# Shaping a minibinder against TraN

This site on the Bacteroides conjugative transposon TraN protein, from Chryseobacterium, poses a problem of mixed chemistry. Its strands expose greasy side chains, while the loops around them mix aromatic, polar and charged groups. A binder has to cover the greasy surface without stranding those polar groups away from water.

Target sequence: MILSSVSQPSFCQTLENNCPKSLTYFAYTLPIDGDKWYTPIKYYIQNDLIDLKIIHKEKDELFIRFKIVEKLICDFKDINNCNLKYKVLTYDEETNLYEQRVSEIEFKFSNGKGKIYIQHPNFPQIVSDATSMNESK

Starting design, a helical minibinder of 84 residues: RRRRRRRRRSILATLRSNPAPLRDVLRRVVAADADGENVFSSSELAFLVLLYIQFLAENNDDEDEEEVEEALAEFRSYIIARRQ

Backbone model:
Amino acid sequence: MILSSVSQPSFCQTLENNCPKSLTYFAYTLPIDGDKWYTPIKYYIQNDLIDLKIIHKEKDELFIRFKIVEKLICDFKDINNCNLKYKVLTYDEETNLYEQRVSEIEFKFSNGKGKIYIQHPNFPQIVSDATSMNESK
Amino acid sequence: RRRRRRRRRSILATLRSNPAPLRDVLRRVVAADADGENVFSSSELAFLVLLYIQFLAENNDDEDEEEVEEALAEFRSYIIARRQ
């Protein structure tokens, strides 16, 4: 019996070509309706980085940086319709090193609306409502 | 170090069961860090702030708006200062 030949690297087809090189999504918008406040969160995918920036007082500040170490799902039709899932390492700016613990980030969008999921092993899952539409700059 | 690990475990258990006191949890974490007990890394603090923002979006309370803005500003400023 040749069990090792069953794992032939035909599964080695790169998923990189099916995942976008750059994307921006807008997540977690609290209503601004007179007595509410608004804290926009932007996710920037650029090559092998995912940067989460928080807008506060009209300034984009890097909040969390992730490095993609594995692309688990790359079902990208367009920015409005996709299912992307990555294994990532979180950057620790105090040590200038990436954590060894792996997190997962998933982007699921249909018709320009969707959810972004972050699963770090030490924290409850973070789920954000998100859109692909950028109405401001 | 055993006290630091117990604090970390207690905080994470609280967040799993009931995120409602998350503002107080974050303030206690910041206070502990001021005493030199870095219970969470700066990236972990950012995850805690994301959980707080998620909680606010799901449980918006108009009466706490000014306190919420102040707390978020405090936490963001603390994370930035700690990274320097």

All structures and effects on binding here are computed, so they are plausible guesses and not measurements. Each candidate is made from the working design, the best so far, and its substitutions are carried forward only if it improves on that design. Substituted residues always belong to the binder, and their partners are marked as the target's.

## The central helix and its flanks

Problem: The first candidate has tryptophan in place of Arg16, asparagine in place of Ser42, valine in place of Glu44 and serine in place of Gln54. Arg16 and Ser42 only graze the target. On helix 3, central to the interface, Glu44 rests against target Phe123, and Gln54 hydrogen-bonds to the backbone of target Val127. Can this candidate out-bind the starting design?

Solution: No, it is predicted to fall far short, with no reliable placement on the target. Lost polar interactions may contribute, but no single substitution can be blamed.

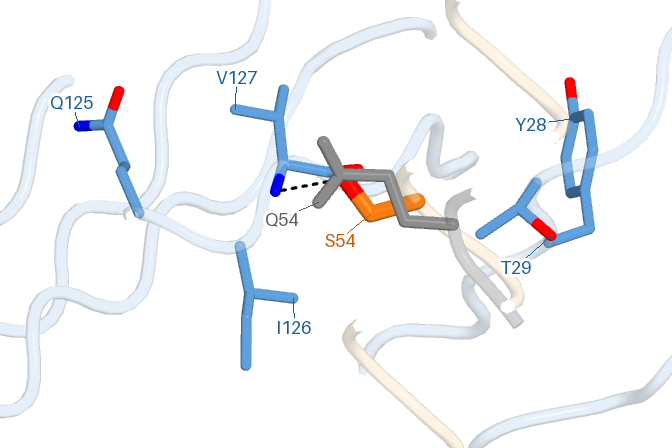
Serine (orange) in place of Gln54 (gray), with target Thr29, Ile126 and Val127 (blue). These views use one predicted model apiece and draw its polar contacts as dashes; the description keeps to bonds found in a majority of the models.

Problem: Ser42 brushes target Glu93 and Glu94, Leu56 brushes target Leu30, and Val68 leans on target Trp37. Do phenylalanine in place of both Ser42 and Leu56, and threonine in place of Val68, compromise binding?

Solution: Yes, predicted binding is severely compromised, and no convincing complex forms. The new rings may be too bulky.

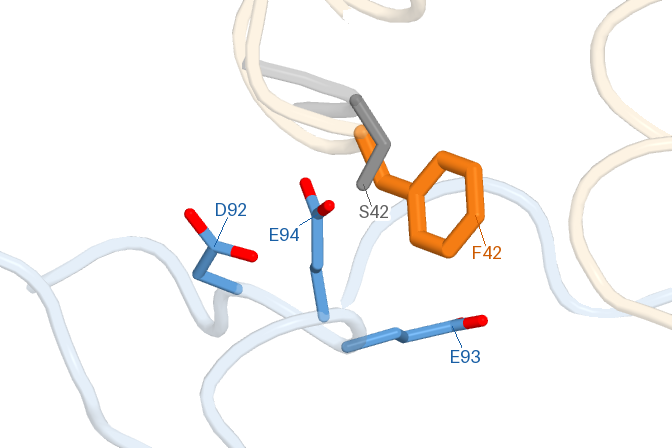
Phenylalanine in place of Ser42, near target Asp92, Glu93 and Glu94.

Problem: On helix 4, Arg82 forms a salt bridge with target Glu94, while Arg83 pairs with target Glu93 and hydrogen-bonds to the backbone of target Phe63. What happens to binding with methionine in place of Arg82, leucine in place of Arg83 and serine in place of Leu56?

Solution: Modelled binding deteriorates sharply. The binder shifts, bringing its Met82 to target Pro124 and its Leu83 to target Phe123. Neither side chain can make arginine's polar bonds, so an anchor is probably lost.

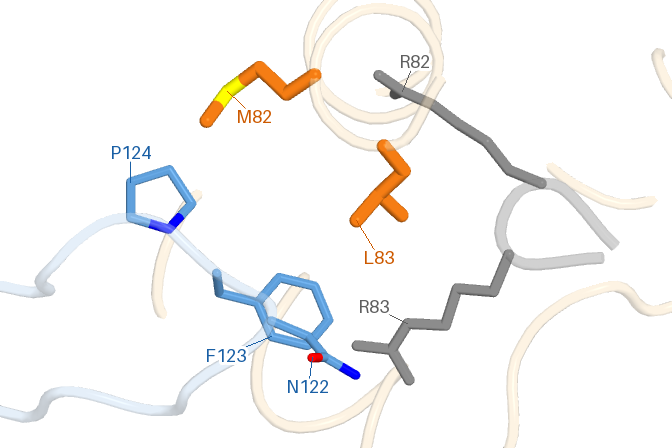
Leucine in place of Arg83 and methionine in place of Arg82, old binder superimposed, near target Phe123 and Pro124.

Problem: This candidate has isoleucine in place of Arg82, lysine in place of Arg83 and lysine in place of Ala57, which touches target Leu30. Is it predicted to bind more strongly?

Solution: No, it is predicted to bind more weakly. Binder Lys57 pairs with target Asp129, but Ile82 loses contact and Lys83 only skims target Glu61. The new salt bridge apparently cannot repay the loss of the arginines' bonds.

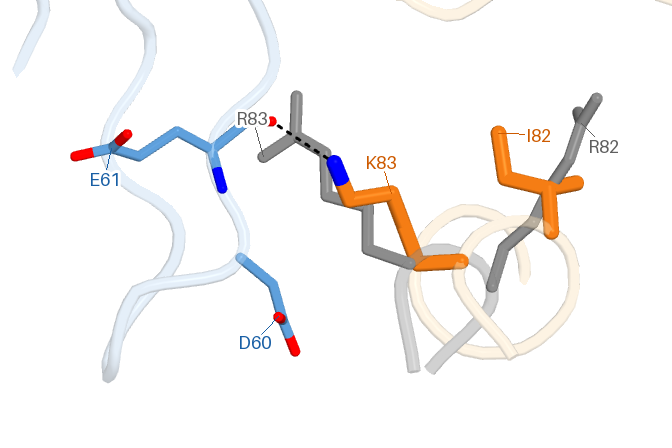
Lysine in place of Arg83 and isoleucine in place of Arg82, old binder superimposed, near target Asp60 and Glu61.

Problem: Leu51 covers target Phe123, Pro124 and Ile126, Leu15 grazes that proline, Ile79 meets target Phe63, and Asp62 has no steady partner. Do glutamate in place of Leu15, isoleucine in place of Leu51, asparagine in place of Asp62 and serine in place of Ile79 render the binder less effective?

Solution: Yes, it is expected to be less effective. The binder moves, its Ile51 misses target Pro124, and its Ser79 makes no lasting contact. Reduced hydrophobic coverage is a plausible cause.

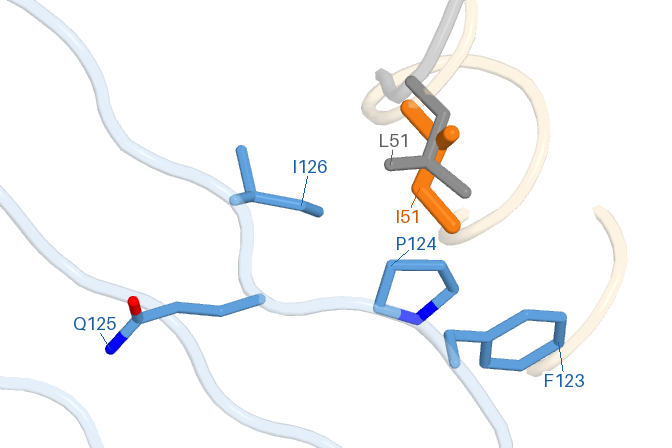
Isoleucine in place of Leu51, with target Phe123, Pro124 and Ile126.

Problem: Glu44 lies near the like-charged target Glu99, Glu69 rests on target Trp37, and Asn60 is free. With valine in place of both Glu44 and Arg82, and aspartate in place of both Asn60 and Glu69, can the candidate out-bind the working design?

Solution: No, it falls far short in the prediction and finds no dependable position. Any relief of charge repulsion seems outweighed, perhaps by the loss of Arg82's salt bridge.

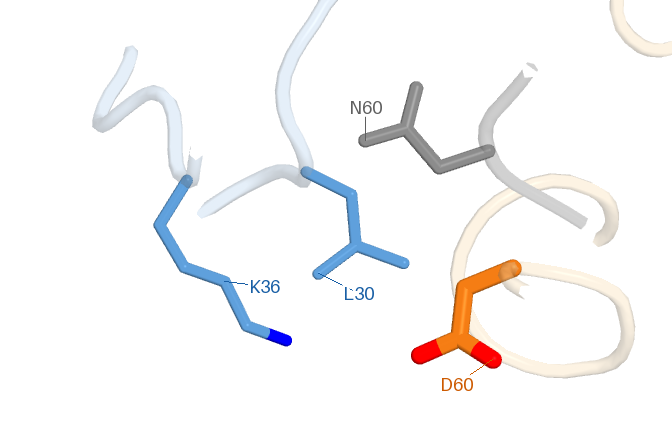
Aspartate in place of Asn60, with target Leu30 and Lys36.

Problem: Glu44 and Glu69 lie against aromatic rings, target Phe123 and Trp37 respectively. Do leucine in place of Glu44 and alanine in place of Glu69 compromise binding?

Solution: Yes, computed binding suffers greatly, leaving no trustworthy complex. As with valine, a greasy residue at binder position 44 may suit the nearby polar groups poorly, though neither is tested alone.

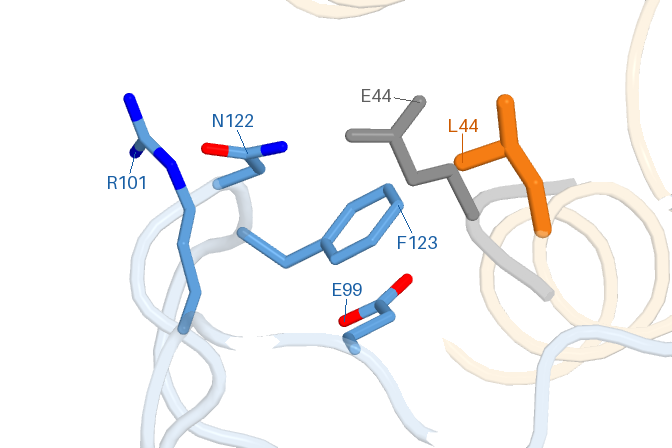
Leucine in place of Glu44, among target Glu99, Arg101, Asn122 and Phe123.

## The hydrophobic core and the end of helix 4

Problem: Leu50 touches target Phe63 and Ile126, Gln54 also meets that isoleucine, and Ile80 touches target Glu61. What happens with methionine in place of Leu50, isoleucine in place of Gln54, valine in place of Ile80 and lysine in place of Arg82?

Solution: Binding is predicted to deteriorate. Binder Met50 reaches target Leu52, Ile54 and Ile118, and binder Lys82 keeps the salt bridge. However, the binder's Val80 loses contact and its Ile54 side chain cannot hydrogen-bond to target Val127, which may outweigh the new packing.

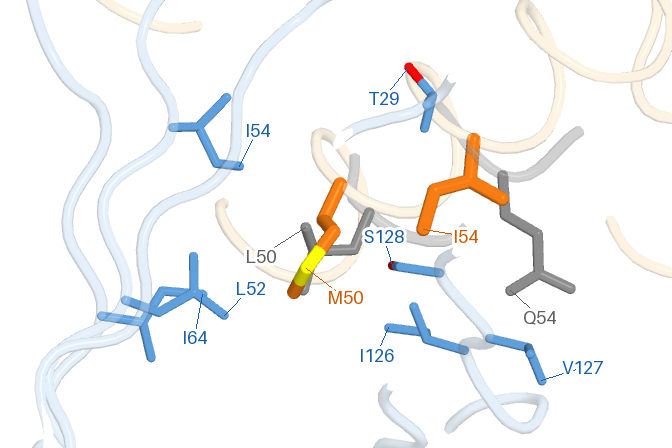
Methionine in place of Leu50 and isoleucine in place of Gln54, with target Leu52, Ile54, Ile126 and Val127.

Problem: Phe47 sits in a pocket of target Ile64, Phe66, Thr90, His120, Phe123 and Ile126, while Ile53 skims target Thr39 and Ile41. Is a candidate with leucine in place of Phe47 and alanine in place of Ile53 predicted to bind more strongly?

Solution: Yes, predicted binding is stronger, and this becomes the working design. Leu47 gives up target Phe66 and Thr90 but gains target Ile118, and Ala53 meets target Thr29. The smaller side chains probably let the helix reseat, and binder Glu44 now hydrogen-bonds to target Asn122.

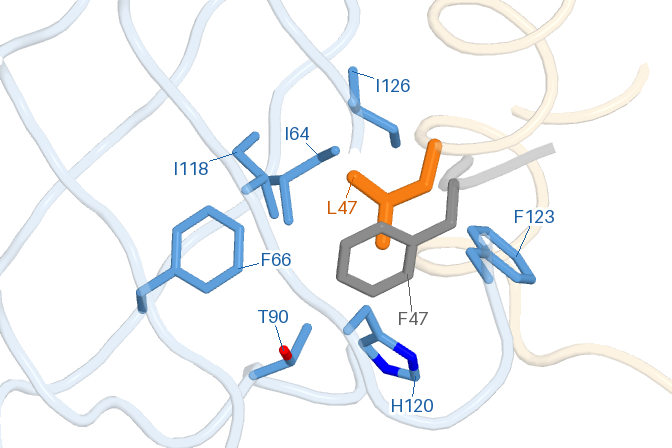
Leucine in place of Phe47, among target Ile64, Phe66, Ile118, His120 and Phe123.

Problem: Leu47 now occupies the pocket, and Arg83 still holds the backbone of target Phe63. Do phenylalanine in place of Leu47 and lysine in place of Arg83 render the binder less effective?

Solution: Yes, it is modelled as far less effective. The ring regains target Phe66 and Thr90, and the lysine pairs with target Glu93. Yet the bond to target Phe63 disappears, as does binder Ser43's bond to the backbone of target Tyr91. These bonds may matter more than a fuller pocket.

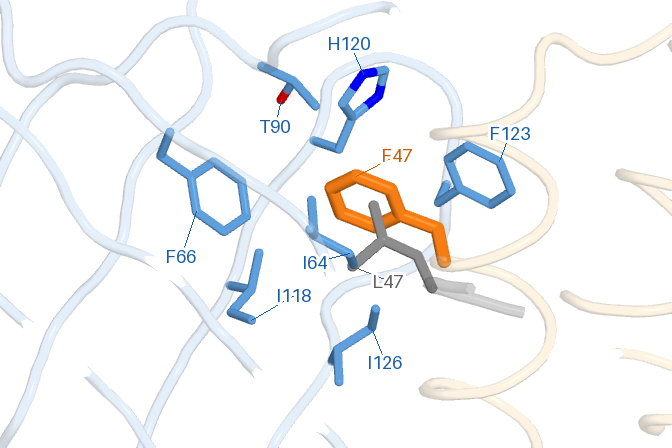
Phenylalanine in place of Leu47, among target Phe66, Thr90, Ile118 and Phe123.

Problem: Phe40 touches target Phe123, Leu51 covers target Pro124 and Ile126, Glu63 grazes target Trp37, and Arg76 hydrogen-bonds to target His56. Can a candidate with tryptophan in place of Phe40, isoleucine in place of Leu51, aspartate in place of Glu63 and lysine in place of Arg76 out-bind the working design?

Solution: No, it is expected to fall far short. The binder's Trp40 and Leu12 lose target Phe123, its Ile51 misses target Pro124, and its Lys76 bonds to the backbone of target Ile55 instead. Each substitution preserves chemical class, so shape is the likely problem.

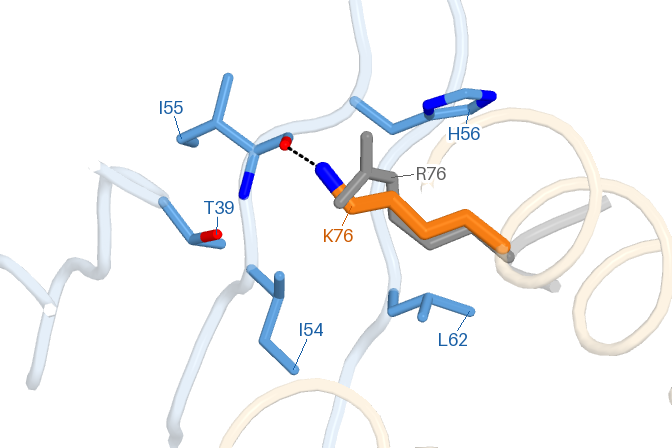
Lysine in place of Arg76, with target Ile55, His56 and Leu62.

Problem: Glu44 bonds to target Asn122, Leu47 fills the pocket, and Ala57 brushes target Leu30. Do lysine in place of Glu44, glutamate in place of Leu47 and glutamine in place of Ala57 compromise binding?

Solution: Yes, predicted binding is badly compromised, with no credible docking. Burying a carboxylate among hydrocarbons strips away its water, which makes Glu47 a natural suspect.

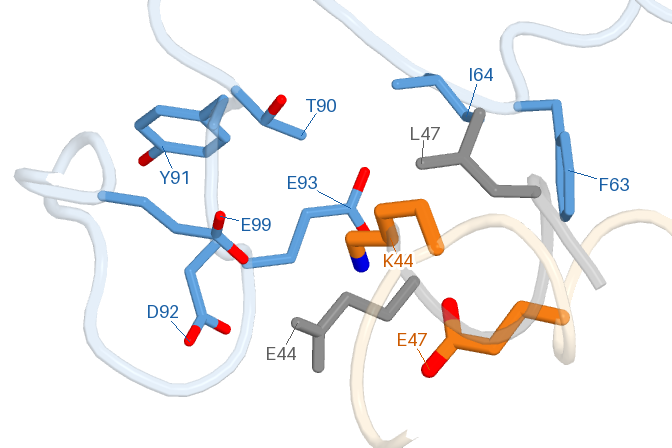
Lysine in place of Glu44 and glutamate in place of Leu47, near target Ile64, Thr90 and Glu99.

Problem: Loop residues Asp62 and Glu63 have little or no contact, whereas Arg83 engages target Phe63 and Glu93. What happens with glutamate in place of Asp62, proline in place of Glu63 and leucine in place of Arg83?

Solution: Computed binding deteriorates greatly. None of the new residues holds the target, and binder Ser43 loses its hydrogen bond. The missing arginine probably matters, although proline may also constrain the loop.

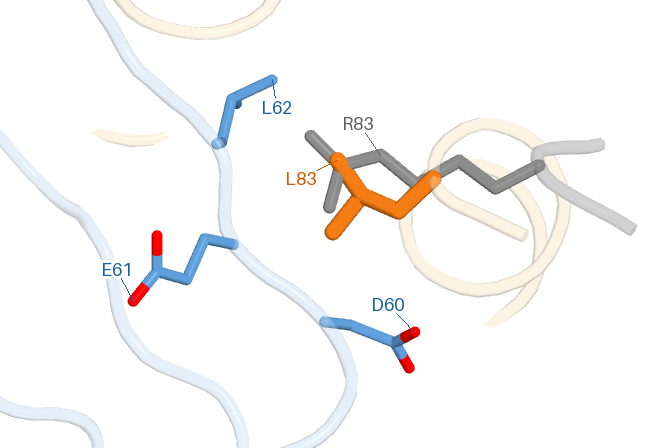
Leucine in place of Arg83, old binder superimposed, near target Asp60, Glu61 and Leu62.

## Where the core meets the polar rim

Problem: Ser43 bonds to the backbone of target Tyr91, Glu65 leans on target Trp37, and Val25 has no target partner. Is stronger binding predicted with isoleucine in place of Val25, valine in place of Ser43, phenylalanine in place of Leu47 and arginine in place of Glu65?

Solution: No, the prediction is weaker binding. The binder shifts, its Phe47 reaches target Phe66, and its Arg65 only grazes the surface. Val43 touches target Thr90 and Asp92 but lacks serine's hydroxyl, which may explain part of the loss.

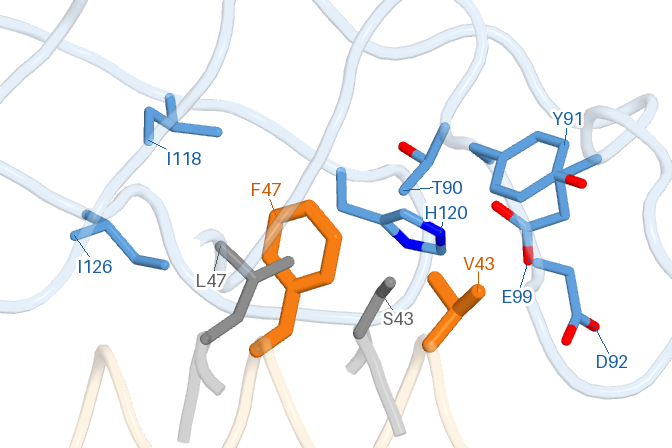
Phenylalanine in place of Leu47 and valine in place of Ser43, with target Thr90, Tyr91, Asp92 and Ile118.

Problem: Glu44 bonds to target Asn122, Ala46 touches target Leu62 and Ile64, Gln54 bonds to the target backbone at Gln125 and Val127, and Ala73 skims target His56. Do isoleucine in place of Ala46 and aspartate in place of each of Glu44, Gln54 and Ala73 render the binder less effective?

Solution: No, it is predicted to be more effective and becomes the working design. In a shifted fit, Ile46 spreads over target Ile54, Leu62, Phe63 and Ile64, while binder Asp73 forms a salt bridge with target Lys57. The other new aspartates keep the bonds to target Asn122 and Val127. Added packing and charge pairing probably share the credit.

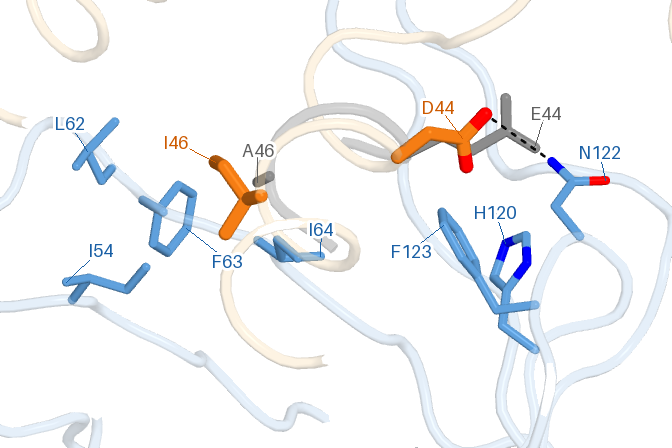
Aspartate in place of Glu44 and isoleucine in place of Ala46, with target Leu62, Ile64, Asn122 and Phe123.

Problem: Ser43 nestles against target Ile64 and Tyr91, Ile79 touches target Leu62, and Glu58 is free. With lysine in place of Ser43, asparagine in place of Glu58 and alanine in place of Ile79, can the candidate out-bind the working design?

Solution: No, it is computed to fall far short, without a settled position. A long, charged lysine may not fit where serine does.

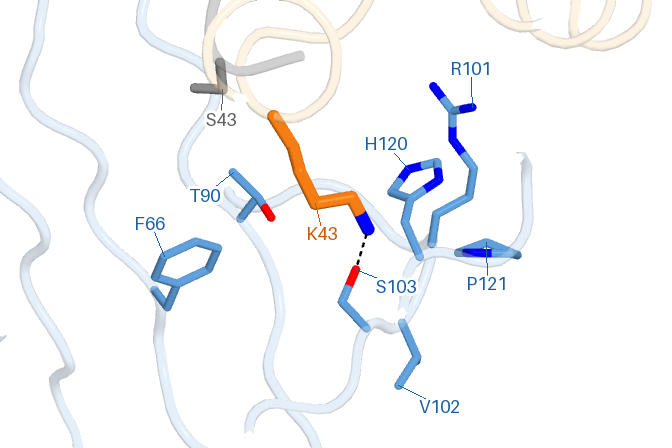
Lysine in place of Ser43, with target Thr90, Arg101 and His120.

Problem: Leu50 lies on target Ile41, Leu52 and Ile54, Ala53 meets target Leu30, and Glu65 touches target Ile32 and Tyr38. Do arginine in place of Leu50, isoleucine in place of Ala53 and histidine in place of Glu65 compromise binding?

Solution: Yes, modelled binding drops steeply, and no reliable complex emerges. Arginine's charge probably suits the greasy strands poorly, and isoleucine may add crowding.

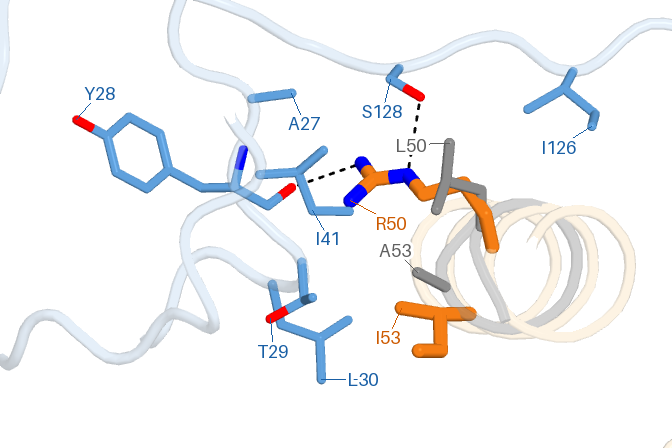
Arginine in place of Leu50 and isoleucine in place of Ala53, near target Thr29, Leu30 and Ile41.

Problem: Leu12 touches target Phe123, Glu69 hydrogen-bonds to target His56, and Ser77 has no steady partner. What happens with isoleucine in place of both Leu12 and Glu69, and aspartate in place of Ser77?

Solution: Binding is predicted to improve, giving a new working design. The binder's Ile12 stays on target Phe123, its Asp77 remains free, and its Ile69 settles on target Tyr38. Binder Asp73 takes over the bonding to target His56, so the gain may come from covering a ring while keeping the histidine satisfied.

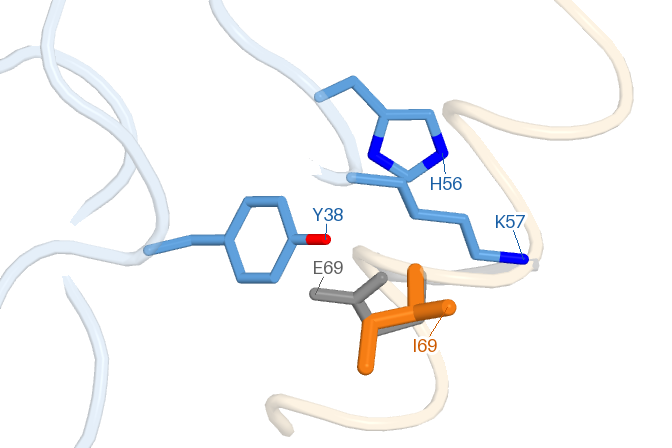
Isoleucine in place of Glu69, with target Tyr38, His56 and Lys57.

Problem: Binder Ser43, Asp62 and Glu63 now bond to the target backbone at Tyr91, Gly34 and Pro31 respectively, and Asp73 holds target His56 and Lys57. Is stronger binding predicted with glutamate in place of both Ser43 and Asp73, histidine in place of Asp62 and isoleucine in place of Glu63?

Solution: No, predicted binding is far weaker, with no clear placement. Hydrogen bonds depend on precise reach, which these substitutions may upset, but no contacts are available to show which matters.

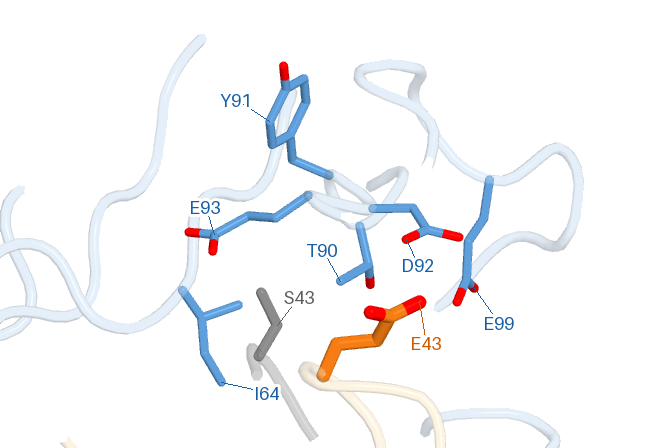
Glutamate in place of Ser43, near target Ile64, Tyr91 and Asp92.

## The whole interface

The best design overall is predicted to bind far better than the start. It carries the substituted residues Ile12, Asp44, Ile46, Leu47, Ala53, Asp54, Ile69, Asp73 and Asp77.

Final sequence: RRRRRRRRRSIIATLRSNPAPLRDVLRRVVAADADGENVFSSSDLILLVLLYADFLAENNDDEDEEEVIEALDEFRDYIIARRQ

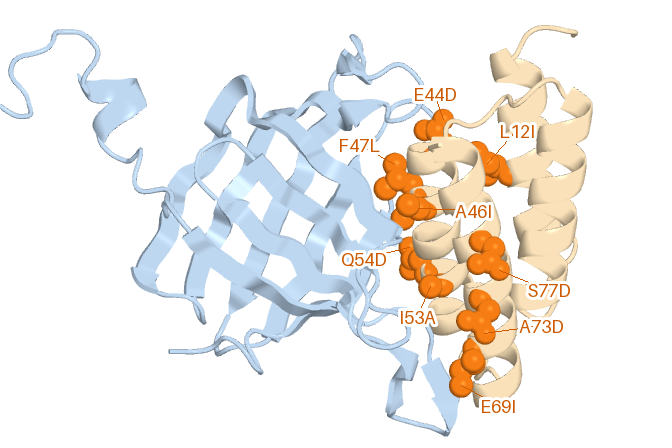
The final complex, with the target pale blue, the binder pale orange and side chains that differ from the start as orange spheres.

Because the substitutions come in groups, preferences at single positions are inferences. The predictions favor an aliphatic face on binder helix 3: Ile46 and Leu50 over the target's strands, Leu47 in the pocket, Leu51 against target Pro124, and a small Ala53 alongside. On helix 4, Ile69 extends this coverage to target Tyr38.

Around that core, they favor short polar side chains with definite partners. Binder Ser43 and Asp54 bond to the target backbone, Asp44 to target Asn122, and Asp73 to target His56 and Lys57. Long arginines suit the binder's far end, where Arg82 reaches target Glu94 and Arg83 holds the backbone of target Phe63.

On the binder, the predictions argue against charge at positions 47 and 50, phenylalanine at 47, isoleucine at 51, larger residues at 43, greasy or positive residues at 44, and replacing Arg83, even with lysine. Extra hydrophobic contact is favored when the polar groups around it keep their partners.